Researcher: The target is a DUF488 domain-containing protein from Bacillota: MLQIKRIYEQAEPADGRRILVDRLWPRGVRKEEAQVSEWMKEVAPGADLRKWFGHRPERFAEFAGRYEEELKVGQAKVQLERLKAYLESGPLTLVYAARDEEHNHAWVLMRVLERSLSR

The starting nanobody, numbered sequentially along the chain, is: QVQLQESGGGLVQAGGSLRLSCAASGNLYRIFNTGWYRQAPGKERELVAGIFSSGYTQYADSVKGRFTISRDNAKNTVYLQMNSLKPEDTAVYYCAVNAYPRPGSNKVKDYWGQGTQVTVSS

The two are predicted to dock like this:
Amino acid sequence: MLQIKRIYEQAEPADGRRILVDRLWPRGVRKEEAQVSEWMKEVAPGADLRKWFGHRPERFAEFAGRYEEELKVGQAKVQLERLKAYLESGPLTLVYAARDEEHNHAWVLMRVLERSLSR
Amino acid sequence: QVQLQESGGGLVQAGGSLRLSCAASGNLYRIFNTGWYRQAPGKERELVAGIFSSGYTQYADSVKGRFTISRDNAKNTVYLQMNSLKPEDTAVYYCAVNAYPRPGSNKVKDYWGQGTQVTVSS
Repeated sequence: MLQIKRIYEQAEPADGRRILVDRLWPRGVRKEEAQVSEWMKEVAPGADLRKWFGHRPERFAEFAGRYEEELKVGQAKVQLERLKAYLESGPLTLVYAARDEEHNHAWVLMRVLERSLSR
Repeated sequence: QVQLQESGGGLVQAGGSLRLSCAASGNLYRIFNTGWYRQAPGKERELVAGIFSSGYTQYADSVKGRFTISRDNAKNTVYLQMNSLKPEDTAVYYCAVNAYPRPGSNKVKDYWGQGTQVTVSS
């Protein structure tokens, strides 16, 4: 099973591995209380792309395409392959802080990860 | 309102077979993935098998080669064929669905059935 969840939502045992996929640690969350299995900041969008996007919904389609390209190379790709291995071993929850649950990088990452499983 | 209805549980002797069904009904736009979890007394709920909309399947190591998950999209129903059952397979089996509840929304929600008891006697 694969899902995305805001870090501010209640963690559940069925979440499985809870991987934080933000570049920056979420505001107002203590590390000892986060119930995060791993902070995988290298899979997050690059700083320039994140700043350009600025949580602007009208930019989301282009943001998604550019983030998908980042996931094809470098450290982002290495971490994506690690996420795939985690998913193959059990439930995986991608955790994020963004308020916009409709237009965020965790959703893009989930879609990319899902597509990679159909090889 | 989304409802998941499990069926097919029961009592069976070791080495026997059962087929569980999970039928989804209600206001679902698109199912992302479906899974079977189980919970034995005193244990945490664990994933047994899952199936994605792409057709990709996953299995717990303890059931590989014995259990098969399959999907009938026309009926919005997912099956778990359980062969070569062992006493350690005894548990309540739960269906879980991650789905998009509305068109035009990227928000995915999880839904759970009420569970069906499987008991494997030696």

Modeller: All the structures and binding effects here are computed, and none is measured.

Researcher: Does F52->W improve recognition of the target?

Modeller: No, predicted recognition is far worse. In CDR2, F52 nestles against the target's M1, L2, L87 and L117, a hydrophobic patch well suited to a phenyl ring. With tryptophan there is no reliable placement of the binder, so I can only infer that the larger ring does not fit.

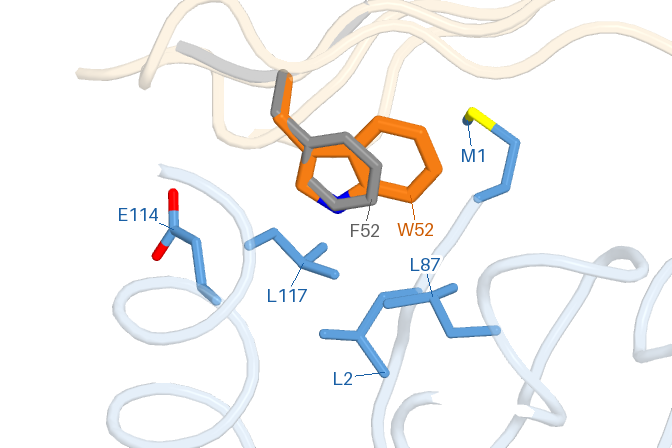
F52->W overlaid on the earlier pose near the target's M1, L2, L87 and L117, with the old side chain gray, the new one orange and the target's residues blue. The close-ups each come from a single predicted structure, whose polar contacts are dashed; the text counts only contacts that most of the models share.

Researcher: Is the N106->M candidate a better binder than the running best?

Modeller: No, it is predicted to be much poorer. N106 in CDR3 lies against the target's E102 and W107, hydrogen-bonds to both through its backbone, and also bonds to the backbone of E102. Methionine lacks the amide and may unsettle that network, though the resulting complex is too uncertain to show how.

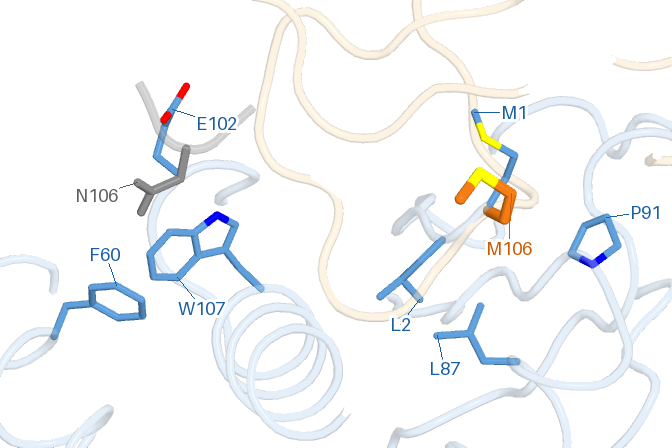
N106->M overlaid on the earlier pose, with target residues including F60, E102 and W107.

Researcher: I only want mutations that improve binding. Does Q58->F qualify?

Modeller: It doesn't; predicted binding falls sharply. Q58 in CDR2 hydrogen-bonds to the target's backbone at M1 and L87. A phenyl ring cannot make those bonds, which probably explains why this candidate has no dependable binding arrangement.

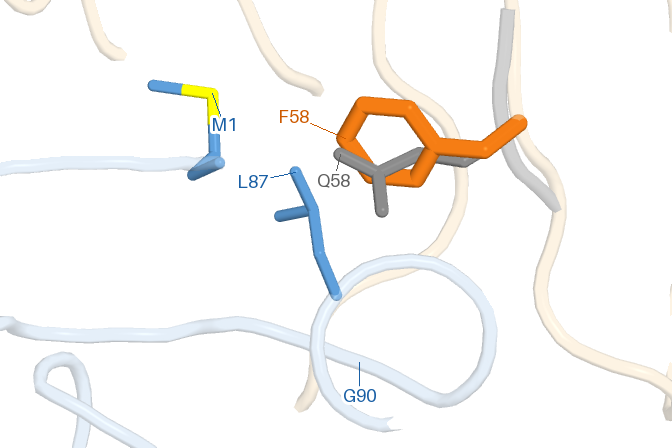
Q58->F overlaid on the earlier pose beside the target's M1, L87 and G90.

Researcher: Could N106->D cost the binder some of its grip?

Modeller: Yes, the modelled grip loosens greatly, and the binder's position is uncertain. Aspartate has nearly the shape of asparagine, but it cannot donate a side-chain hydrogen bond and would bring negative charge close to the target's E102. Together with the methionine result, this suggests that the amide itself matters.

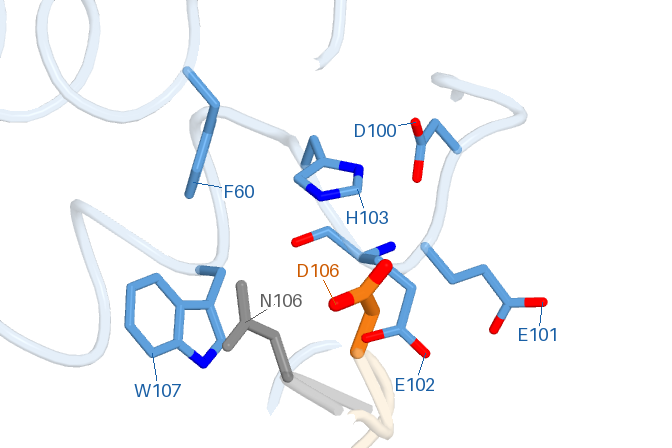
N106->D overlaid on the earlier pose among target residues including E101, E102, H103 and W107.

Researcher: What is T34->M likely to do to binding?

Modeller: Likely enhance it, so this candidate becomes the running best. Position 34 in CDR1 only grazes the target's M1, with either side chain. Elsewhere, the binder's framework residue Y37 gains a hydrogen bond to the backbone of the target's A14. The benefit may be indirect, through how the binder sits, since the direct contact does not explain it.

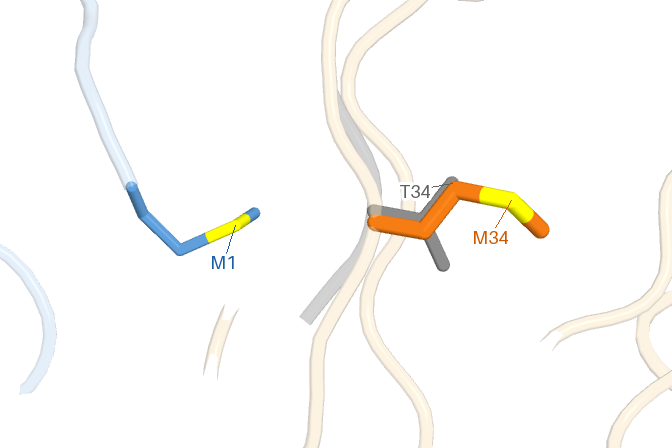
T34->M beside the target's M1.

Researcher: After F32->K, does the binder hold the target more or less tightly?

Modeller: Apparently neither; computed binding is about the same, so F32 stays. This CDR1 ring rests against the target's L2, M110 and E114. Lysine keeps the M110 contact, gives up L2 and forms a salt bridge with E114. A like-charge approach between the binder's R30 and the target's R111 also disappears. The electrostatic gains may simply offset the lost packing.

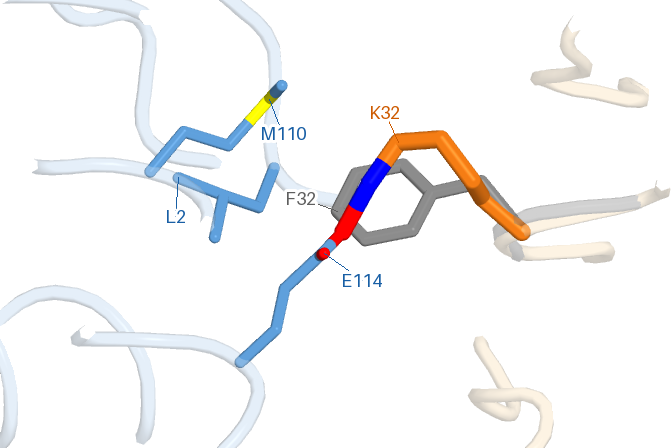
F32->K with the target's L2, M110 and E114.

Researcher: Does S54->N give better recognition?

Modeller: No; predicted recognition is essentially unaffected. S54 in CDR2 touches the target's S118, whereas the asparagine hydrogen-bonds through its own backbone to the target's R119. Exchanging one modest contact for another at the end of the target chain seems to count for little.

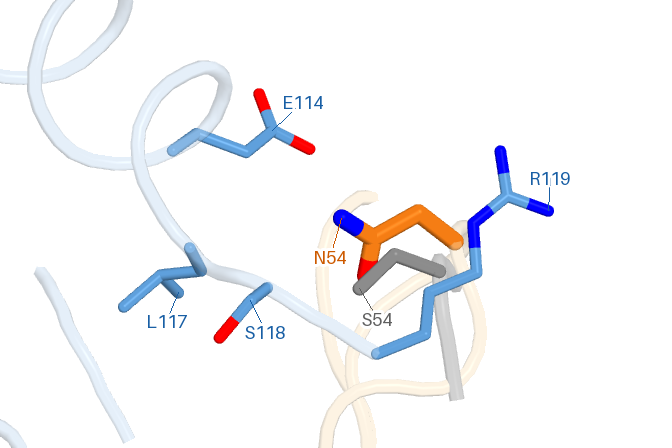
S54->N near the target's E114, L117, S118 and R119.

Researcher: Would N106->K make a better binder than the running best?

Modeller: No, a far poorer one in the predictions, with no trustworthy bound arrangement. A positive charge might seem attractive next to the target's E102, but lysine fares badly, as methionine and aspartate do. I infer that the site beside E102 and the target's W107 needs the short reach and hydrogen-bonding pattern of asparagine.

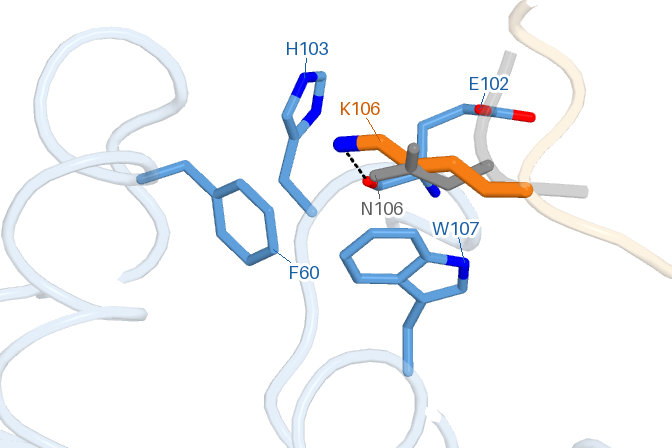
N106->K among the target's F60, E102, H103 and W107.

Researcher: Does F32->Y qualify as an improvement?

Modeller: It doesn't; predicted binding is flat. Tyrosine still leans on the target's M110 and E114, and replaces the packing against L2 with a hydrogen bond to that residue's backbone. As with lysine, a polar contact seems to be an even trade here.

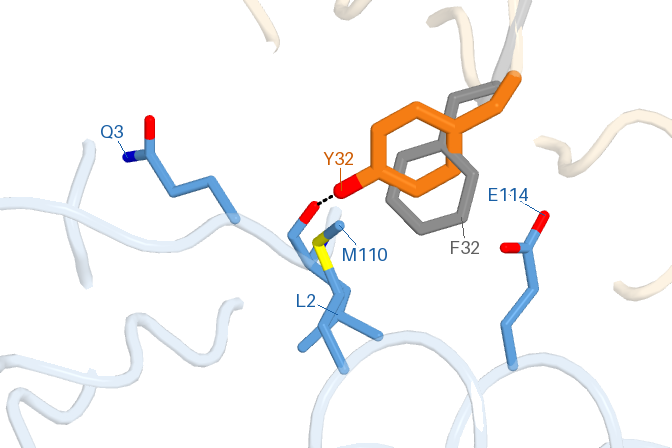
F32->Y with the target's L2, Q3, M110 and E114.

Researcher: Could D110->R weaken the grip?

Modeller: No, the modelled grip tightens, and this mutation joins T34->M in the running best. In CDR3, the aspartate just brushes the target's Q3, and arginine lightly touches M1, Q3 and A14, with no salt bridge. More happens elsewhere. The binder's L47 and A96 now press against the target's M1, its N98 hydrogen-bonds to the backbone of the target's L2, and its R30 no longer sits close to the target's R111. Closer seating around the start of the target chain is a plausible reason for the gain.

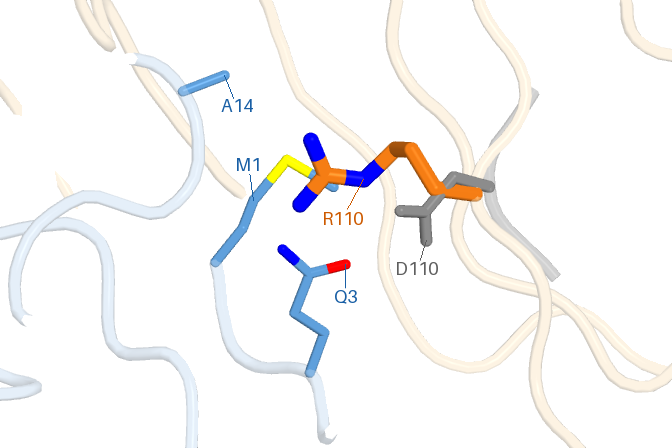
D110->R near the target's M1, Q3 and A14.

Researcher: What should I expect from S105->T?

Modeller: Likely no change in binding. Serine and threonine at this CDR3 position both hydrogen-bond to the target's E102. The hydroxyl is preserved, and the added methyl group seems neither to help nor to interfere.

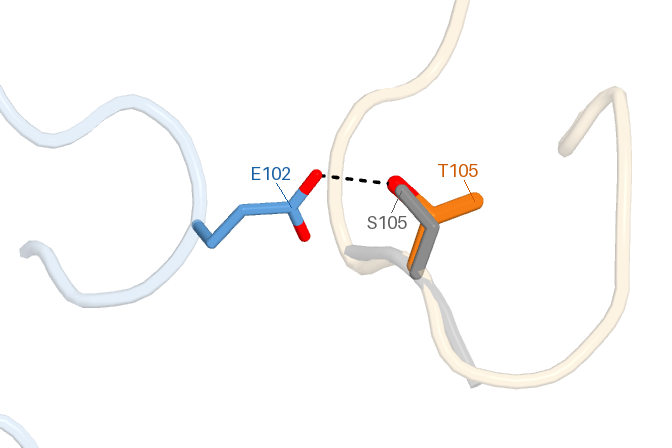
S105->T beside the target's E102.

Researcher: After G35->L, is binding stronger or weaker?

Modeller: Much weaker, by prediction. G35 in CDR1 is only just in contact with the target's M1. Leucine presses against it directly, but the binder's N33 and Y37 lose their contacts with M1, and N33 loses its hydrogen bond to the backbone of the target's L2. New hydrogen bonds, from the binder's K107 backbone to the target's E102 and from the binder's R110 to the target's Q3, do not compensate. Glycine probably leaves room that M1 needs.

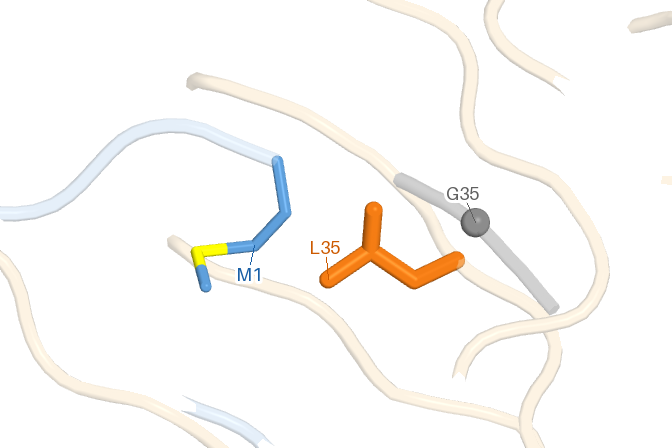
G35->L beside the target's M1.

Researcher: Does Y100->V improve recognition?

Modeller: No; computed recognition stays about level. Y100 in CDR3 hydrogen-bonds to the target's W107, and valine makes a nonpolar contact there instead. The binder's F32 trades the target's L2 for W107, and the backbone of the binder's K107 bonds to the target's E102. Meanwhile, the binder's L47 and A96 let go of the target's M1, and its R30 nears the target's R111 again. These shifts appear to cancel.

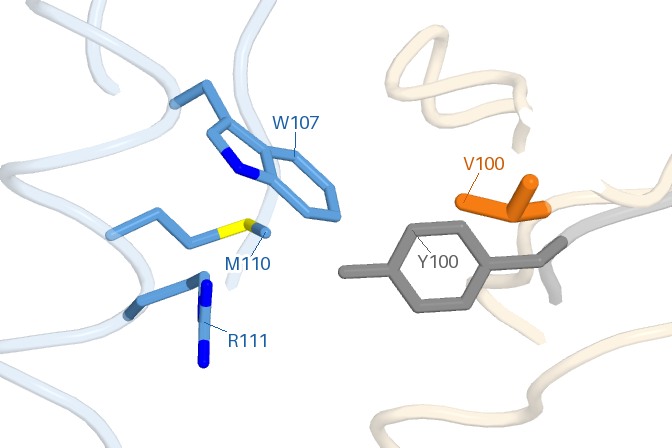
Y100->V with the target's W107, M110 and R111.

Researcher: Is the V108->I candidate better than the running best?

Modeller: No, they are predicted to be on par. Valine in CDR3 hardly reaches the target's M110, while the longer isoleucine rests against it, and the binder's K107 gains the backbone hydrogen bond to the target's E102. The extra hydrophobic contact fits, but is perhaps too small to matter.

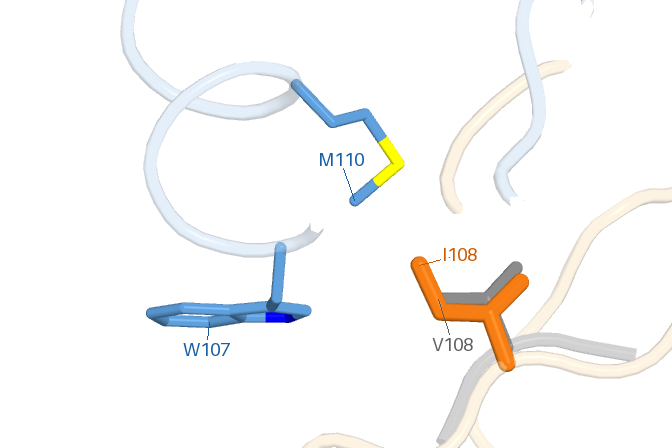
V108->I near the target's W107 and M110.

Researcher: Does Y100->L make the cut for improved binding?

Modeller: It doesn't; expected binding is flat. Like valine, leucine lies against the target's W107 in place of the hydrogen bond, with the same gains and losses elsewhere. Tyrosine's hydrogen bond therefore looks dispensable when a nonpolar contact replaces it.

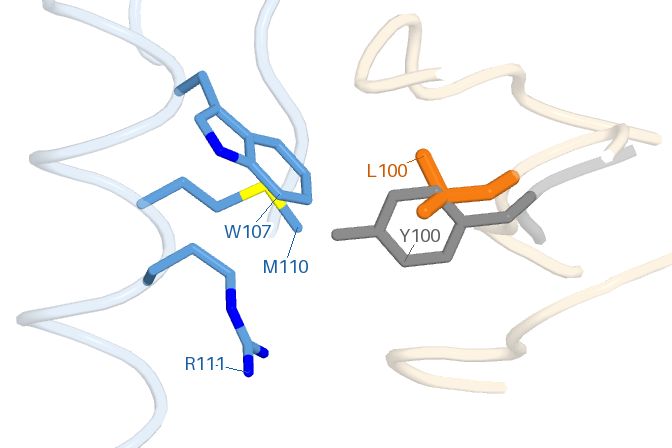
Y100->L with the target's W107, M110 and R111.

Researcher: Could G35->I cost some grip?

Modeller: Yes, the predicted grip loosens a great deal. Isoleucine meets the target's M1, as the binder's Q58 now does, but the binder's Y37 and L47 lose M1 and its F52 loses the target's L87. With leucine behaving similarly, the likely lesson is that bulk here pushes M1 out of its preferred seat.

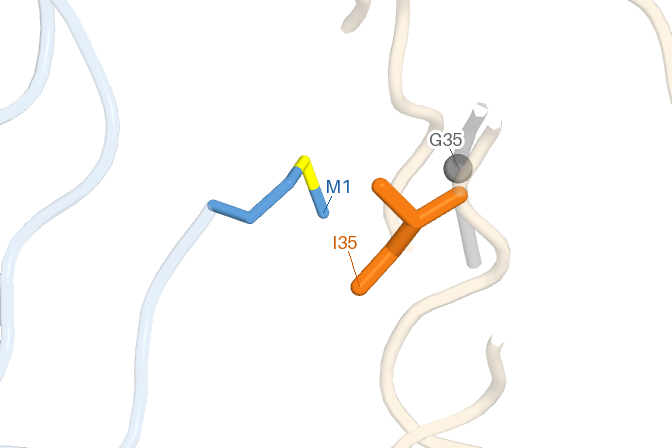
G35->I beside the target's M1.

Researcher: What is K107->Y likely to do?

Modeller: Likely little to binding. The binder's K107 in CDR3 lies along the target's E101 and E102 and forms a salt bridge with E101. Tyrosine keeps the packing without the bridge. The binder's N106 also loses its backbone hydrogen bond to E102, and its R30 approaches the target's R111. Covering these glutamates may matter more than pairing with their charge.

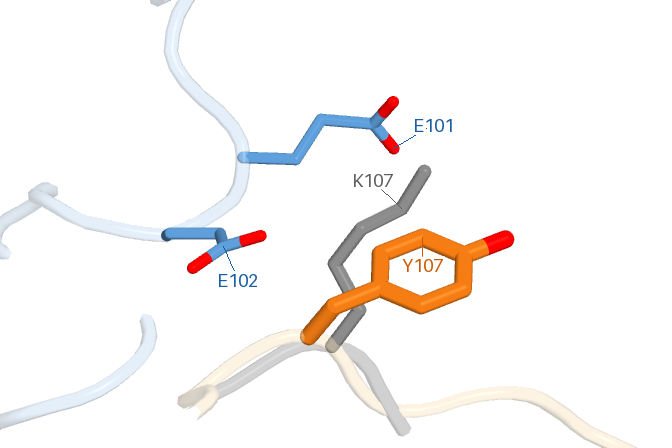
K107->Y with the target's E101 and E102.

Researcher: After S54->T, does the binder hold on more or less tightly?

Modeller: Apparently neither; predicted binding looks unchanged. Threonine gives up serine's contact with the target's S118 and only skims E114 and R119. The binder's S53 gains a hydrogen bond to the target's E114, and its K107 backbone gains one to E102, while its R30 again nears the target's R111. As with asparagine, the position seems tolerant of a small polar replacement.

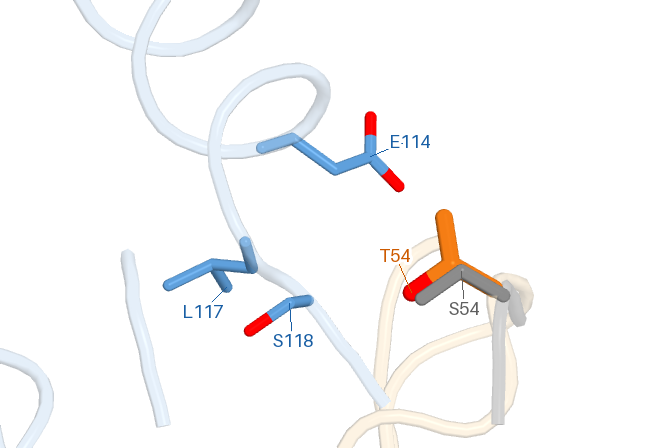
S54->T near the target's E114, L117 and S118.

Researcher: Which design is best overall?

Modeller: The one carrying T34->M and D110->R and no other mutation. It has a confidently modelled interface and is predicted to bind far better than the starting design: QVQLQESGGGLVQAGGSLRLSCAASGNLYRIFNMGWYRQAPGKERELVAGIFSSGYTQYADSVKGRFTISRDNAKNTVYLQMNSLKPEDTAVYYCAVNAYPRPGSNKVKRYWGQGTQVTVSS

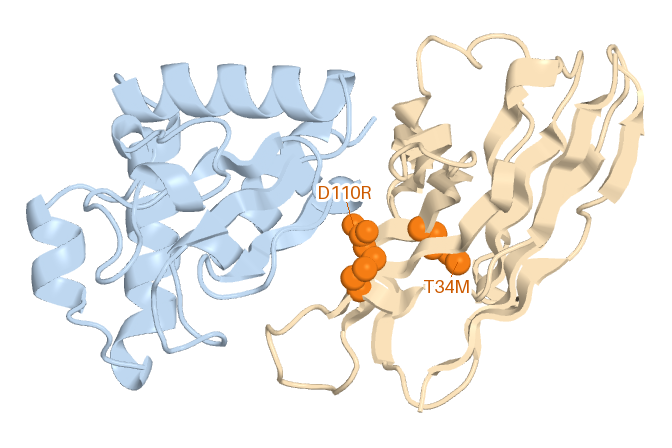
The whole final complex, with the target pale blue, the binder pale orange and the side chains that differ from the start shown as orange spheres.

Researcher: What does this target want from a binder?

Modeller: The predictions favor a close fit around the target's M1 and L2. The binder's N33, Y37, L47, F52 and A96 surround M1, while its N33, Q58 and N98 hydrogen-bond to the target's backbone there. That argues for glycine at binder position 35, phenylalanine at 52 and a hydrogen-bonding glutamine at 58. Methionine at 34 and arginine at 110 are favored too, probably for indirect effects on the fit.

The other anchor is the binder's N106 against the target's E102 and W107, where the predictions favor the short, neutral amide over each alternative tried. There is more freedom at binder positions 32, 54, 100, 105, 107 and 108, where the tested mutations bring no predicted gain or loss. What the predictions disfavor is bulk at 35, a larger ring at 52, a phenyl ring at 58, and a charged or long hydrophobic side chain at 106.